The target is the protein component of ribonuclease P, the enzyme that trims precursor transfer RNAs, from a Chloroflexota bacterium. Its binding site spans helices, strands and loops, mixing exposed hydrophobic side chains with many positive charges.

Target sequence: MPAFPTLRRRADFEAVVRSGSVSATRLLVLRARRTEGPTTRIGLATPASLGGAVERNRVRRRMRELVRARHGEMGAGWDLLMIMKPAAAAATYAELGAVLDSALARAGVLGE

The starting binder is a 75-residue minibinder: MSAKEVLELGEKDAEDPEKEYYDPLLAAMVVIAGFEEEEEKVEDKFMKRYREEADNSEPSVETVFRILREIVEEQ

Predicted starting complex, target first:
């Protein structure tokens, strides 16, 4: 059960990809687009090259926890697309948190 | 892992009925992120071709993987 709103529509994904800022790190790529919506919506994905289903689910679970902890500070008006990179499979929880914070700060999402 | 191997894994994963990314555009972005090198170049080429296909109809997962394969084979 998701603890935060998610991206769902093709047009919303396309808008984030086409016009959103990009904050790339070794462990993830964050695309962020300012919107007029009442919430911040998040798409999170893990590539097959990261590992099998068990490993991808573990990374996804950790990232969902890290996002949930920060969601309230993101405010409203963002569409975020977070795509994990293969290196994330070997990363520690602390490393994932640090790169997420760095990416969100670079995109201007945190700090309101 | 080579771009060809990443693509093959993505194609196999897309055949999984319980896959977590069923949207064609999201599936493509996820595969492209797995290349790690030159992902921005691949993404730019992909988006140009994807937009051309989208003008006629909503691209399927099969279509997005066909576009990606063509791009990989050009390199």
């Amino acid at each position: 059960m998701p603890a935060f709103p998610t991206l769902r529509r093709r047009a919303d994904f396309e808008a984030v990809v086409r016009s959103g800022s990009v904050s790339a790190t070794r462990l993830l790529v964050l695309r962020a687009r300012r919107t007029e919506g009442p919430t911040t919506r998040i798409g999170l994905a893990t590539p097959a090259s990261l590992g099998g289903a068990v490993e991808r689910n573990r990374v996804r679970r950790r990232m969902r926890e890290l996002v949930r902890a920060r969601h309230g500070e993101m405010g409203a008006g963002w569409d975020l697309l977070m795509i994990m990179k293969p290196a994330a499979a070997a990363a520690t929880y602390a490393e994932l948190g640090a790169v997420l914070d760095s990416a969100l700060a670079r995109a201007g999402v945190l700090g309101e | 892992m080579s771009a060809k191997e990443v693509l093959e894994l993505g194609e196999k994963d897309a055949e999984d009925p319980e896959k977590e990314y069923y949207d064609p555009l999201l599936a493509a972005m996820v595969v492209i992120a797995g290349f790690e090198e030159e992902e921005e170049k691949v993404e730019d080429k992909f988006m140009k071709r994807y937009r051309e296909e989208a003008d006629n109809s909503e691209p399927s997962v099969e279509t997005v993987f066909r576009i990606l394969r063509e791009i990989v084979e050009e390199q």

Every structure and binding outcome here is computed, not measured. Edited residues always belong to the binder, and their contact partners to the target.

## Round 1

Would L25I+P59W be a gain or a loss for binding? Neither is predicted, so the starting binder remains the working design. In helix 2, Leu25 rests on the target's Phe13 and Glu14, whereas isoleucine meets Val17, apparently an even trade. Loop position 59 only grazes Arg10 as either proline or tryptophan.

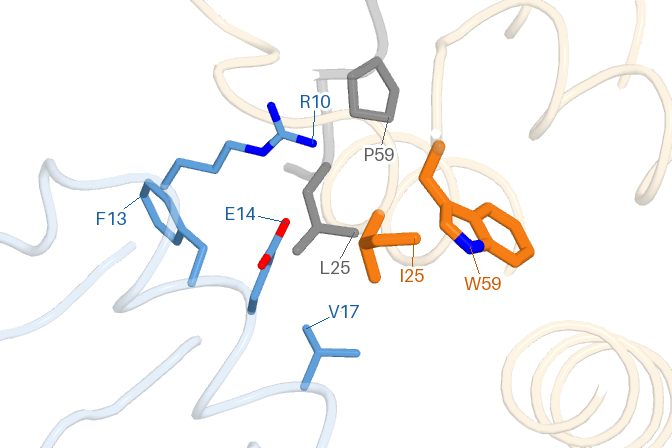
L25I+P59W near target Arg10, Phe13, Glu14 and Val17, with old side chains gray, new ones orange and target residues blue. Throughout, dashed lines are the polar contacts of just the one model drawn; only those that persist from model to model count as bonds in the text.

## Round 2

Is the interaction likely to be reinforced by V6T+L9Y? No, it is likely undermined. Val6 and Leu9, in helix 1, both lie against the target's Ser49. The variant cannot be placed reliably, leaving it unclear whether polar threonine or bulky tyrosine is the problem.

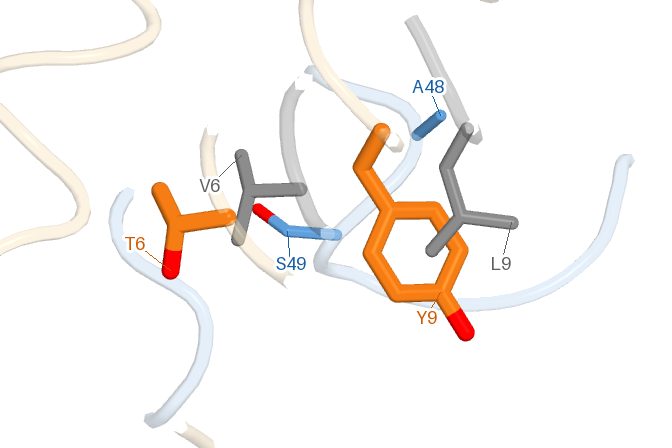
V6T+L9Y beside target Ala48 and Ser49.

## Round 3

What is the verdict on E20Q+V30H? Detrimental, by prediction, with no dependable binding geometry. Glutamine gives up the charge that pairs loop residue Glu20 with the target's Arg60. Histidine puts a polar ring where Val30, in helix 2, meets nonpolar Pro47. Either could be costly.

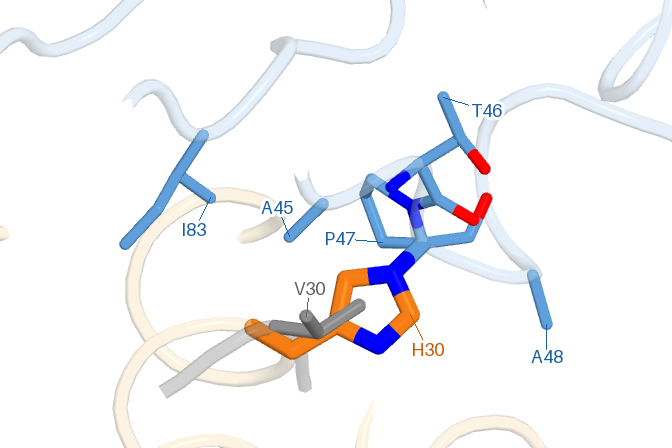
V30H near target Pro47, Ala48 and Ile83.

## Round 4

Does G34L+M47Q hurt or help binding? Neither, in the model, and it is set aside. Leucine at 34, in helix 2, reaches the target's Ser49 and Pro86, which glycine hardly touches. In helix 3, glutamine largely loses Met47's contact with Val17. The effects may cancel.

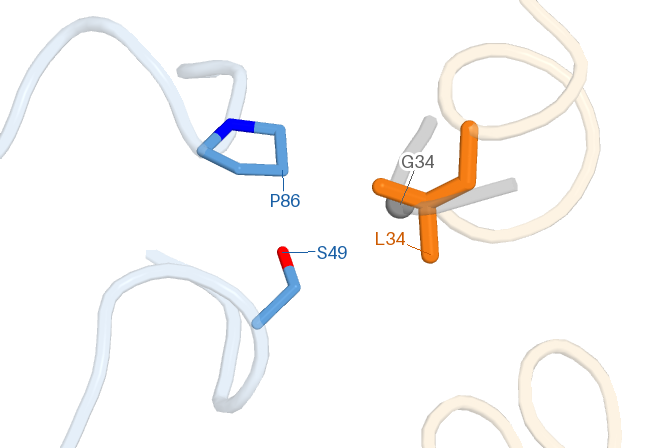
G34L with target Ser49 and Pro86.

## Round 5

Would E20D+Y50L be a gain or a loss? Neither is expected, so the working design stands. Aspartate keeps a salt bridge at 20, with the target's Arg64 replacing Arg60, suggesting that either acid serves. Position 50, in helix 3, stays peripheral, brushing Arg18 instead of Arg10 and Glu14.

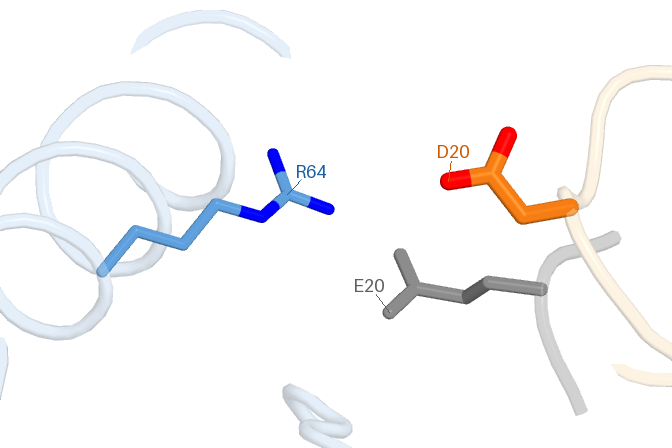
E20D near target Arg64, with the old binder laid onto the new pose.

## Round 6

Is the interaction likely to be reinforced by D13F+L25W? No, it is likely badly undermined, and the model finds no trustworthy pose. The binder's Asp13, in helix 1, touches the target's Ala48 and pairs with Arg56, a salt bridge phenylalanine cannot make. Tryptophan may also crowd Leu25's place against Phe13 and Glu14.

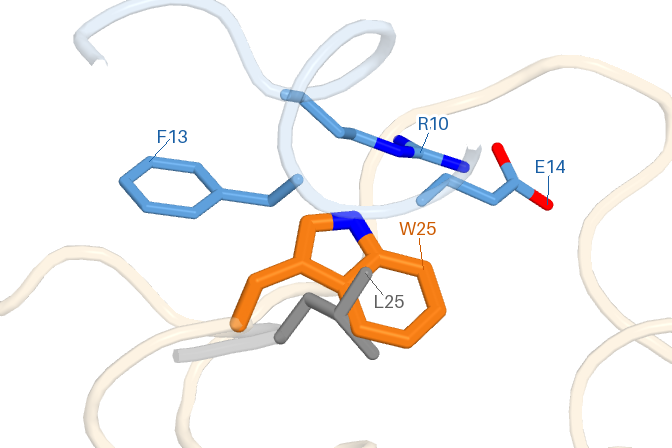
L25W laid onto the earlier design's pose, near target Arg10, Phe13 and Glu14.

## Round 7

What is the verdict on L25W+Y50H? The prediction is detrimental, again without a reliable pose. Tyr50 has little target contact to lose, and both tryptophan variants fare poorly, so excess bulk at 25 is the likelier cause, though it is never tested alone.

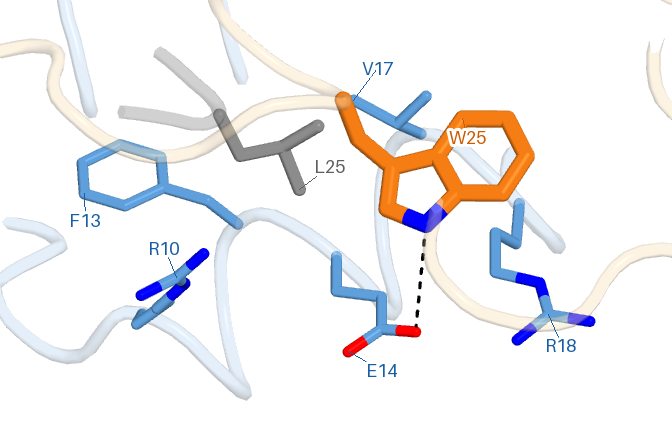
L25W among target Phe13, Glu14, Val17 and Arg18.

## Round 8

Does D13M+G34Q+M47Y hurt or help? It hurts predicted binding, and the variant's placement is uncertain. Methionine removes the charge facing the target's Arg56, glutamine adds a polar group near Pro86, and tyrosine brings a ring toward Val17. Their effects cannot be separated.

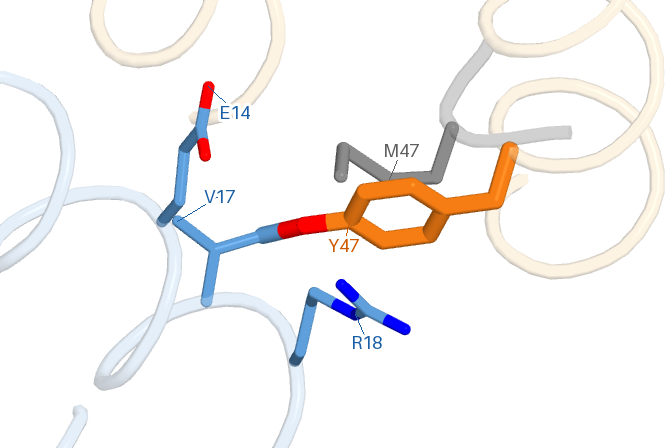
M47Y near target Glu14, Val17 and Arg18.

## Round 9

Would D23G+E39M+R51E be a gain or a loss? A predicted gain, and this becomes the working design. In helix 3, Arg51 sits against the target's Arg18, and glutamate turns that repulsion into a salt bridge. Position 39, in the same helix, trades a bridge with Lys85 for hydrophobic contact with Val29. In the loop, glycine gives up Asp23's contact with Phe13.

The charge reversal is an appealing explanation, but three edits arrive together and the pose shifts, costing the binder's Asp13 its bridge to Arg56.

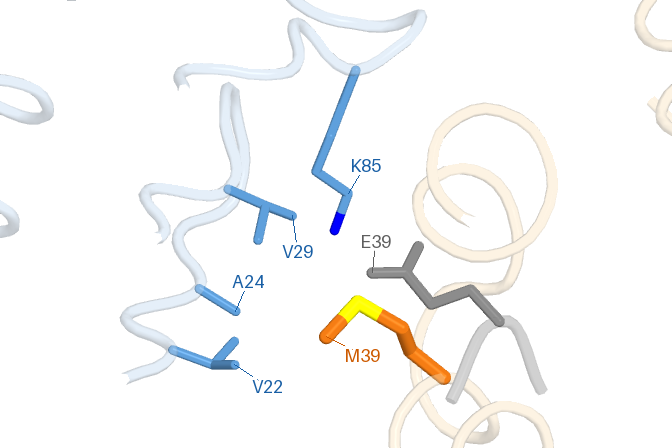
E39M with target Val22, Ala24, Val29 and Lys85.

## Round 10

Is the interaction likely to be reinforced by Y21F+L25G? No, it is likely undermined. Phenylalanine at loop position 21 settles against the target's Phe13, which tyrosine only skims. But Leu25 now covers Glu14, Val17 and Arg18, and glycine leaves just a backbone hydrogen bond to Glu14. The lost packing plausibly outweighs the ring contact.

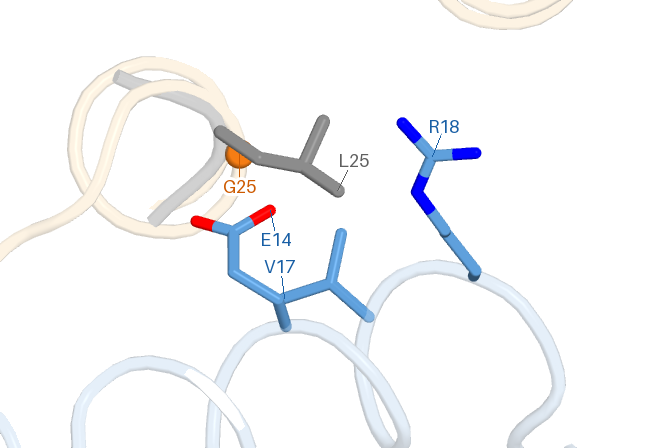
L25G facing target Glu14, Val17 and Arg18.

## Round 11

What is the verdict on A27V+D44E? Beneficial in the prediction, and both edits are carried forward. Neither position 27, in helix 2, nor 44, in helix 3, steadily touches the target before or after. The binder's Val30 takes over from its Ala33 against the target's Ile83, but the contacts do not explain the gain.

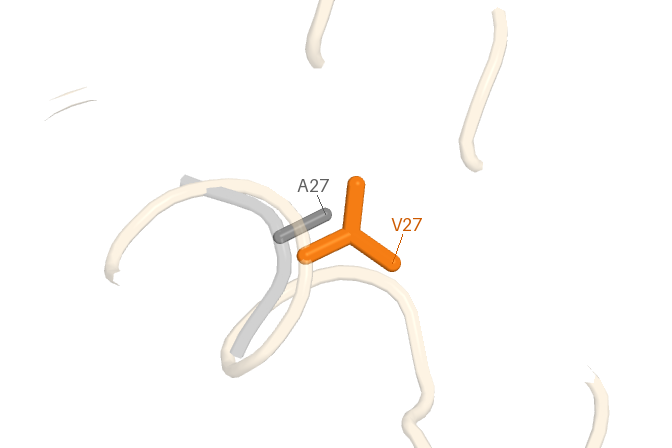
A27V, with no target residue close enough to draw.

## Round 12

Does L9I+G23D hurt or help? It is predicted to hurt greatly. Position 9 moves from the target's Ala48 to Ser49, and the restored Asp23 presses on Arg10 and Phe13. The pose shifts, and the binder's Leu25 loses Arg18. Glycine's flexibility may suit this loop, though the branched isoleucine could also be responsible.

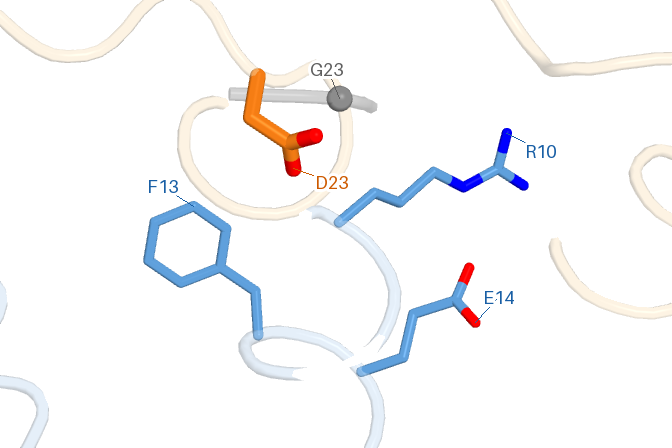
G23D near target Arg10, Phe13 and Glu14.

## Round 13

Would L26A+G34L be a gain or a loss? A large predicted gain, giving a new working design. In helix 2, alanine at 26 keeps contact with the target's Phe13 but releases Leu81, while Leu34 lies against Ser49 and Pro86. The binder's Asp13 gains contact with Pro47 and a hydrogen bond to Ala48's backbone, and its Asp16 pairs with Arg56.

Those additions also appear with G34L in round 4, without benefit. The smaller residue at 26 may let the helix seat better, but the designs differ elsewhere too.

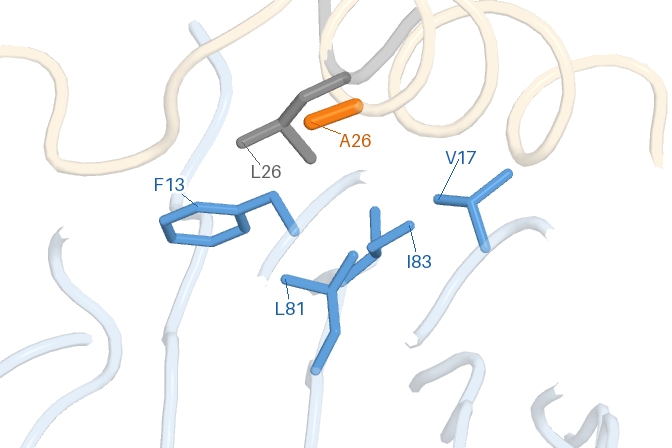
L26A among target Phe13, Val17, Leu81 and Ile83.

## Round 14

Is the interaction likely to be reinforced by E20M+Y22K+E51T? No, it is likely severely undermined. Met20 still touches the target's Arg64 and Thr51 just grazes Arg18, but both salt bridges vanish. Lysine keeps loop residue Tyr22's contact with Phe13 while bringing positive charge against Arg10. All three edits make the binder less negative, probably a poor match for this basic surface.

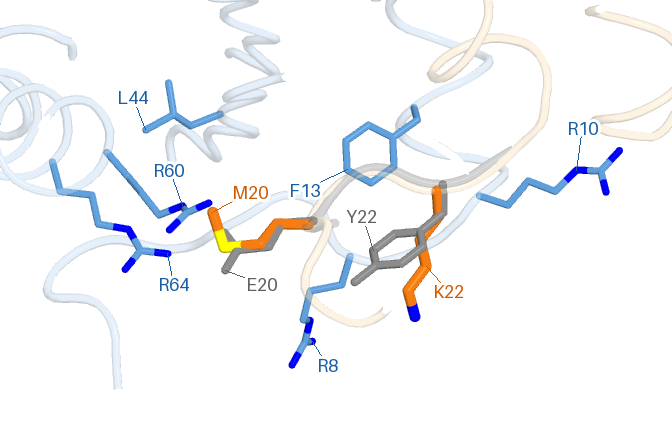
E20M+Y22K near target Arg10, Phe13, Arg60 and Arg64.

## Round 15

What is the verdict on Y21M+L25G? Strongly detrimental, as modelled, with no credible pose. The binder's Tyr21 now lies against the target's Phe13 and Ala45. Methionine removes that ring while glycine strips away Leu25's side chain, probably thinning the packing at both positions.

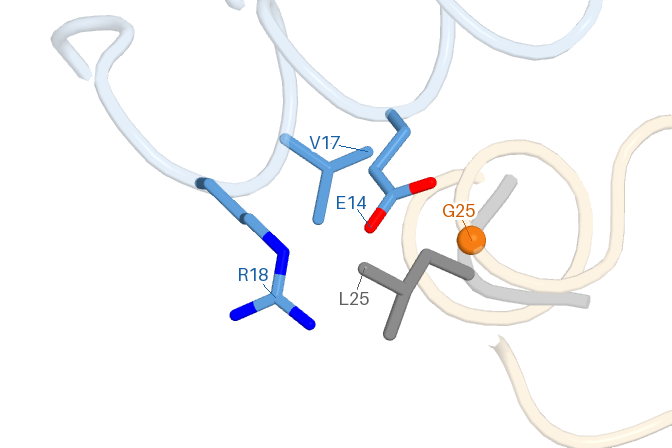
L25G laid onto the earlier design's pose, near target Glu14, Val17 and Arg18.

## Round 16

Does D13T+E43F hurt or help? It is expected to hurt badly, and no reliable complex emerges. The binder's Asp13 engages the target's Pro47, Ala48 and Arg56, while Glu43, in helix 3, pairs with Arg31. Neither replacement is charged, so neither could preserve its salt bridge.

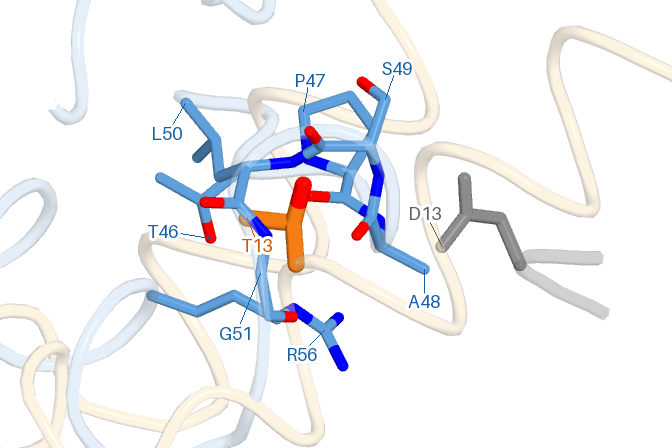
D13T laid onto the earlier design's pose, near target Pro47, Ala48 and Arg56.

## Round 17

Would L9E+A26R be a gain or a loss? A large predicted loss. Glutamate nearly abandons Leu9's contact with the target's Ser49. Arg26 still meets Phe13, but its length and charge may pry the surfaces apart: the binder's Tyr21 loses Phe13, and its Asp13 and Glu20 lose their bridges to Arg56 and Arg64.

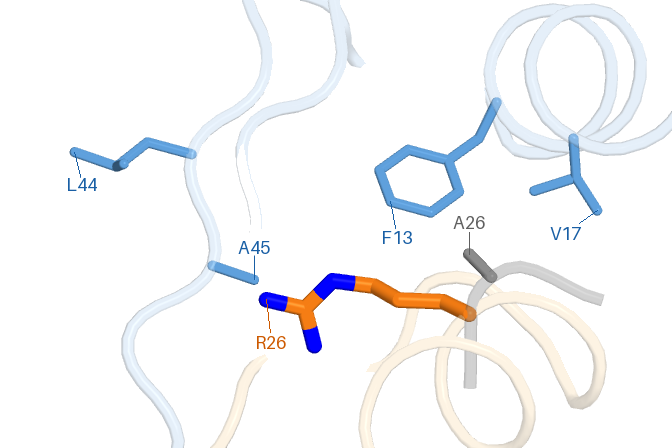
A26R near target Phe13, Val17, Leu44 and Ala45.

## Round 18

Is the interaction likely to be reinforced by A26L+M39I? No, it is likely sharply undermined. Isoleucine loses Met39's contact with the target's Val29 and scarcely reaches Ala24. Leu26 still touches Phe13, yet the binder's Asp13, Glu20 and Tyr21 lose the same partners as with Arg26. That repetition suggests bulk at 26 is disruptive, although both variants carry another edit.

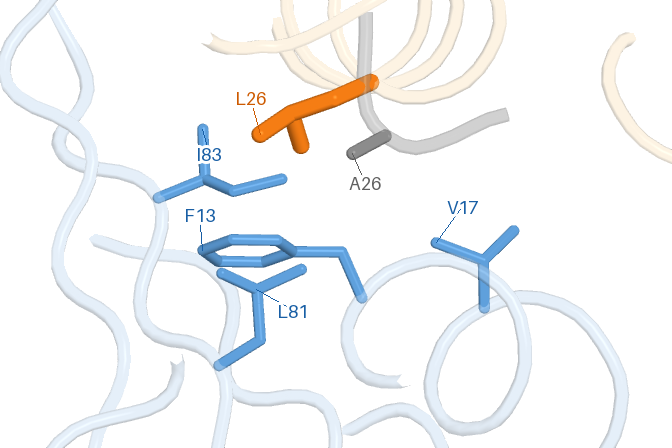
A26L among target Phe13, Val17, Leu81 and Ile83.

## What the target wants

The best design comes from round 13 and carries D23G+L26A+A27V+G34L+E39M+D44E+R51E. It is predicted to bind far better than the start, with a confidently modelled interface.

Final sequence: MSAKEVLELGEKDAEDPEKEYYGPLAVAMVVIALFEEEMEKVEEKFMKRYEEEADNSEPSVETVFRILREIVEEQ

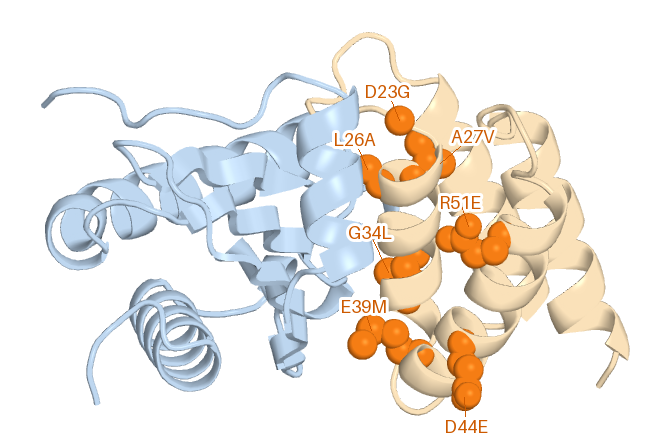
The final complex, with the target pale blue, the binder pale orange and side chains that differ from the start as orange spheres.

The predictions favor a closely fitted hydrophobic center. The binder's Tyr21, Tyr22 and small Ala26 surround the target's Phe13, and its medium-sized Leu25 and Met29 cover Val17. Binder Val30 meets Pro47 and Ile83, Leu9 and Leu34 meet Ser49, and Met39 reaches Val29.

Around that center, they favor acidic binder residues facing the target's positive charges: Asp13 and Asp16 with Arg56, Glu20 with Arg64, Glu36 with Lys85, Glu43 with Arg31, Glu51 with Arg18, and Glu58 with Arg10.

They argue against neutralizing the binder's acids at 13, 20, 43 or 51, placing glycine or tryptophan at 25, enlarging 26, or restoring aspartate at 23. Because every round combines edits, these single-position preferences remain inferences.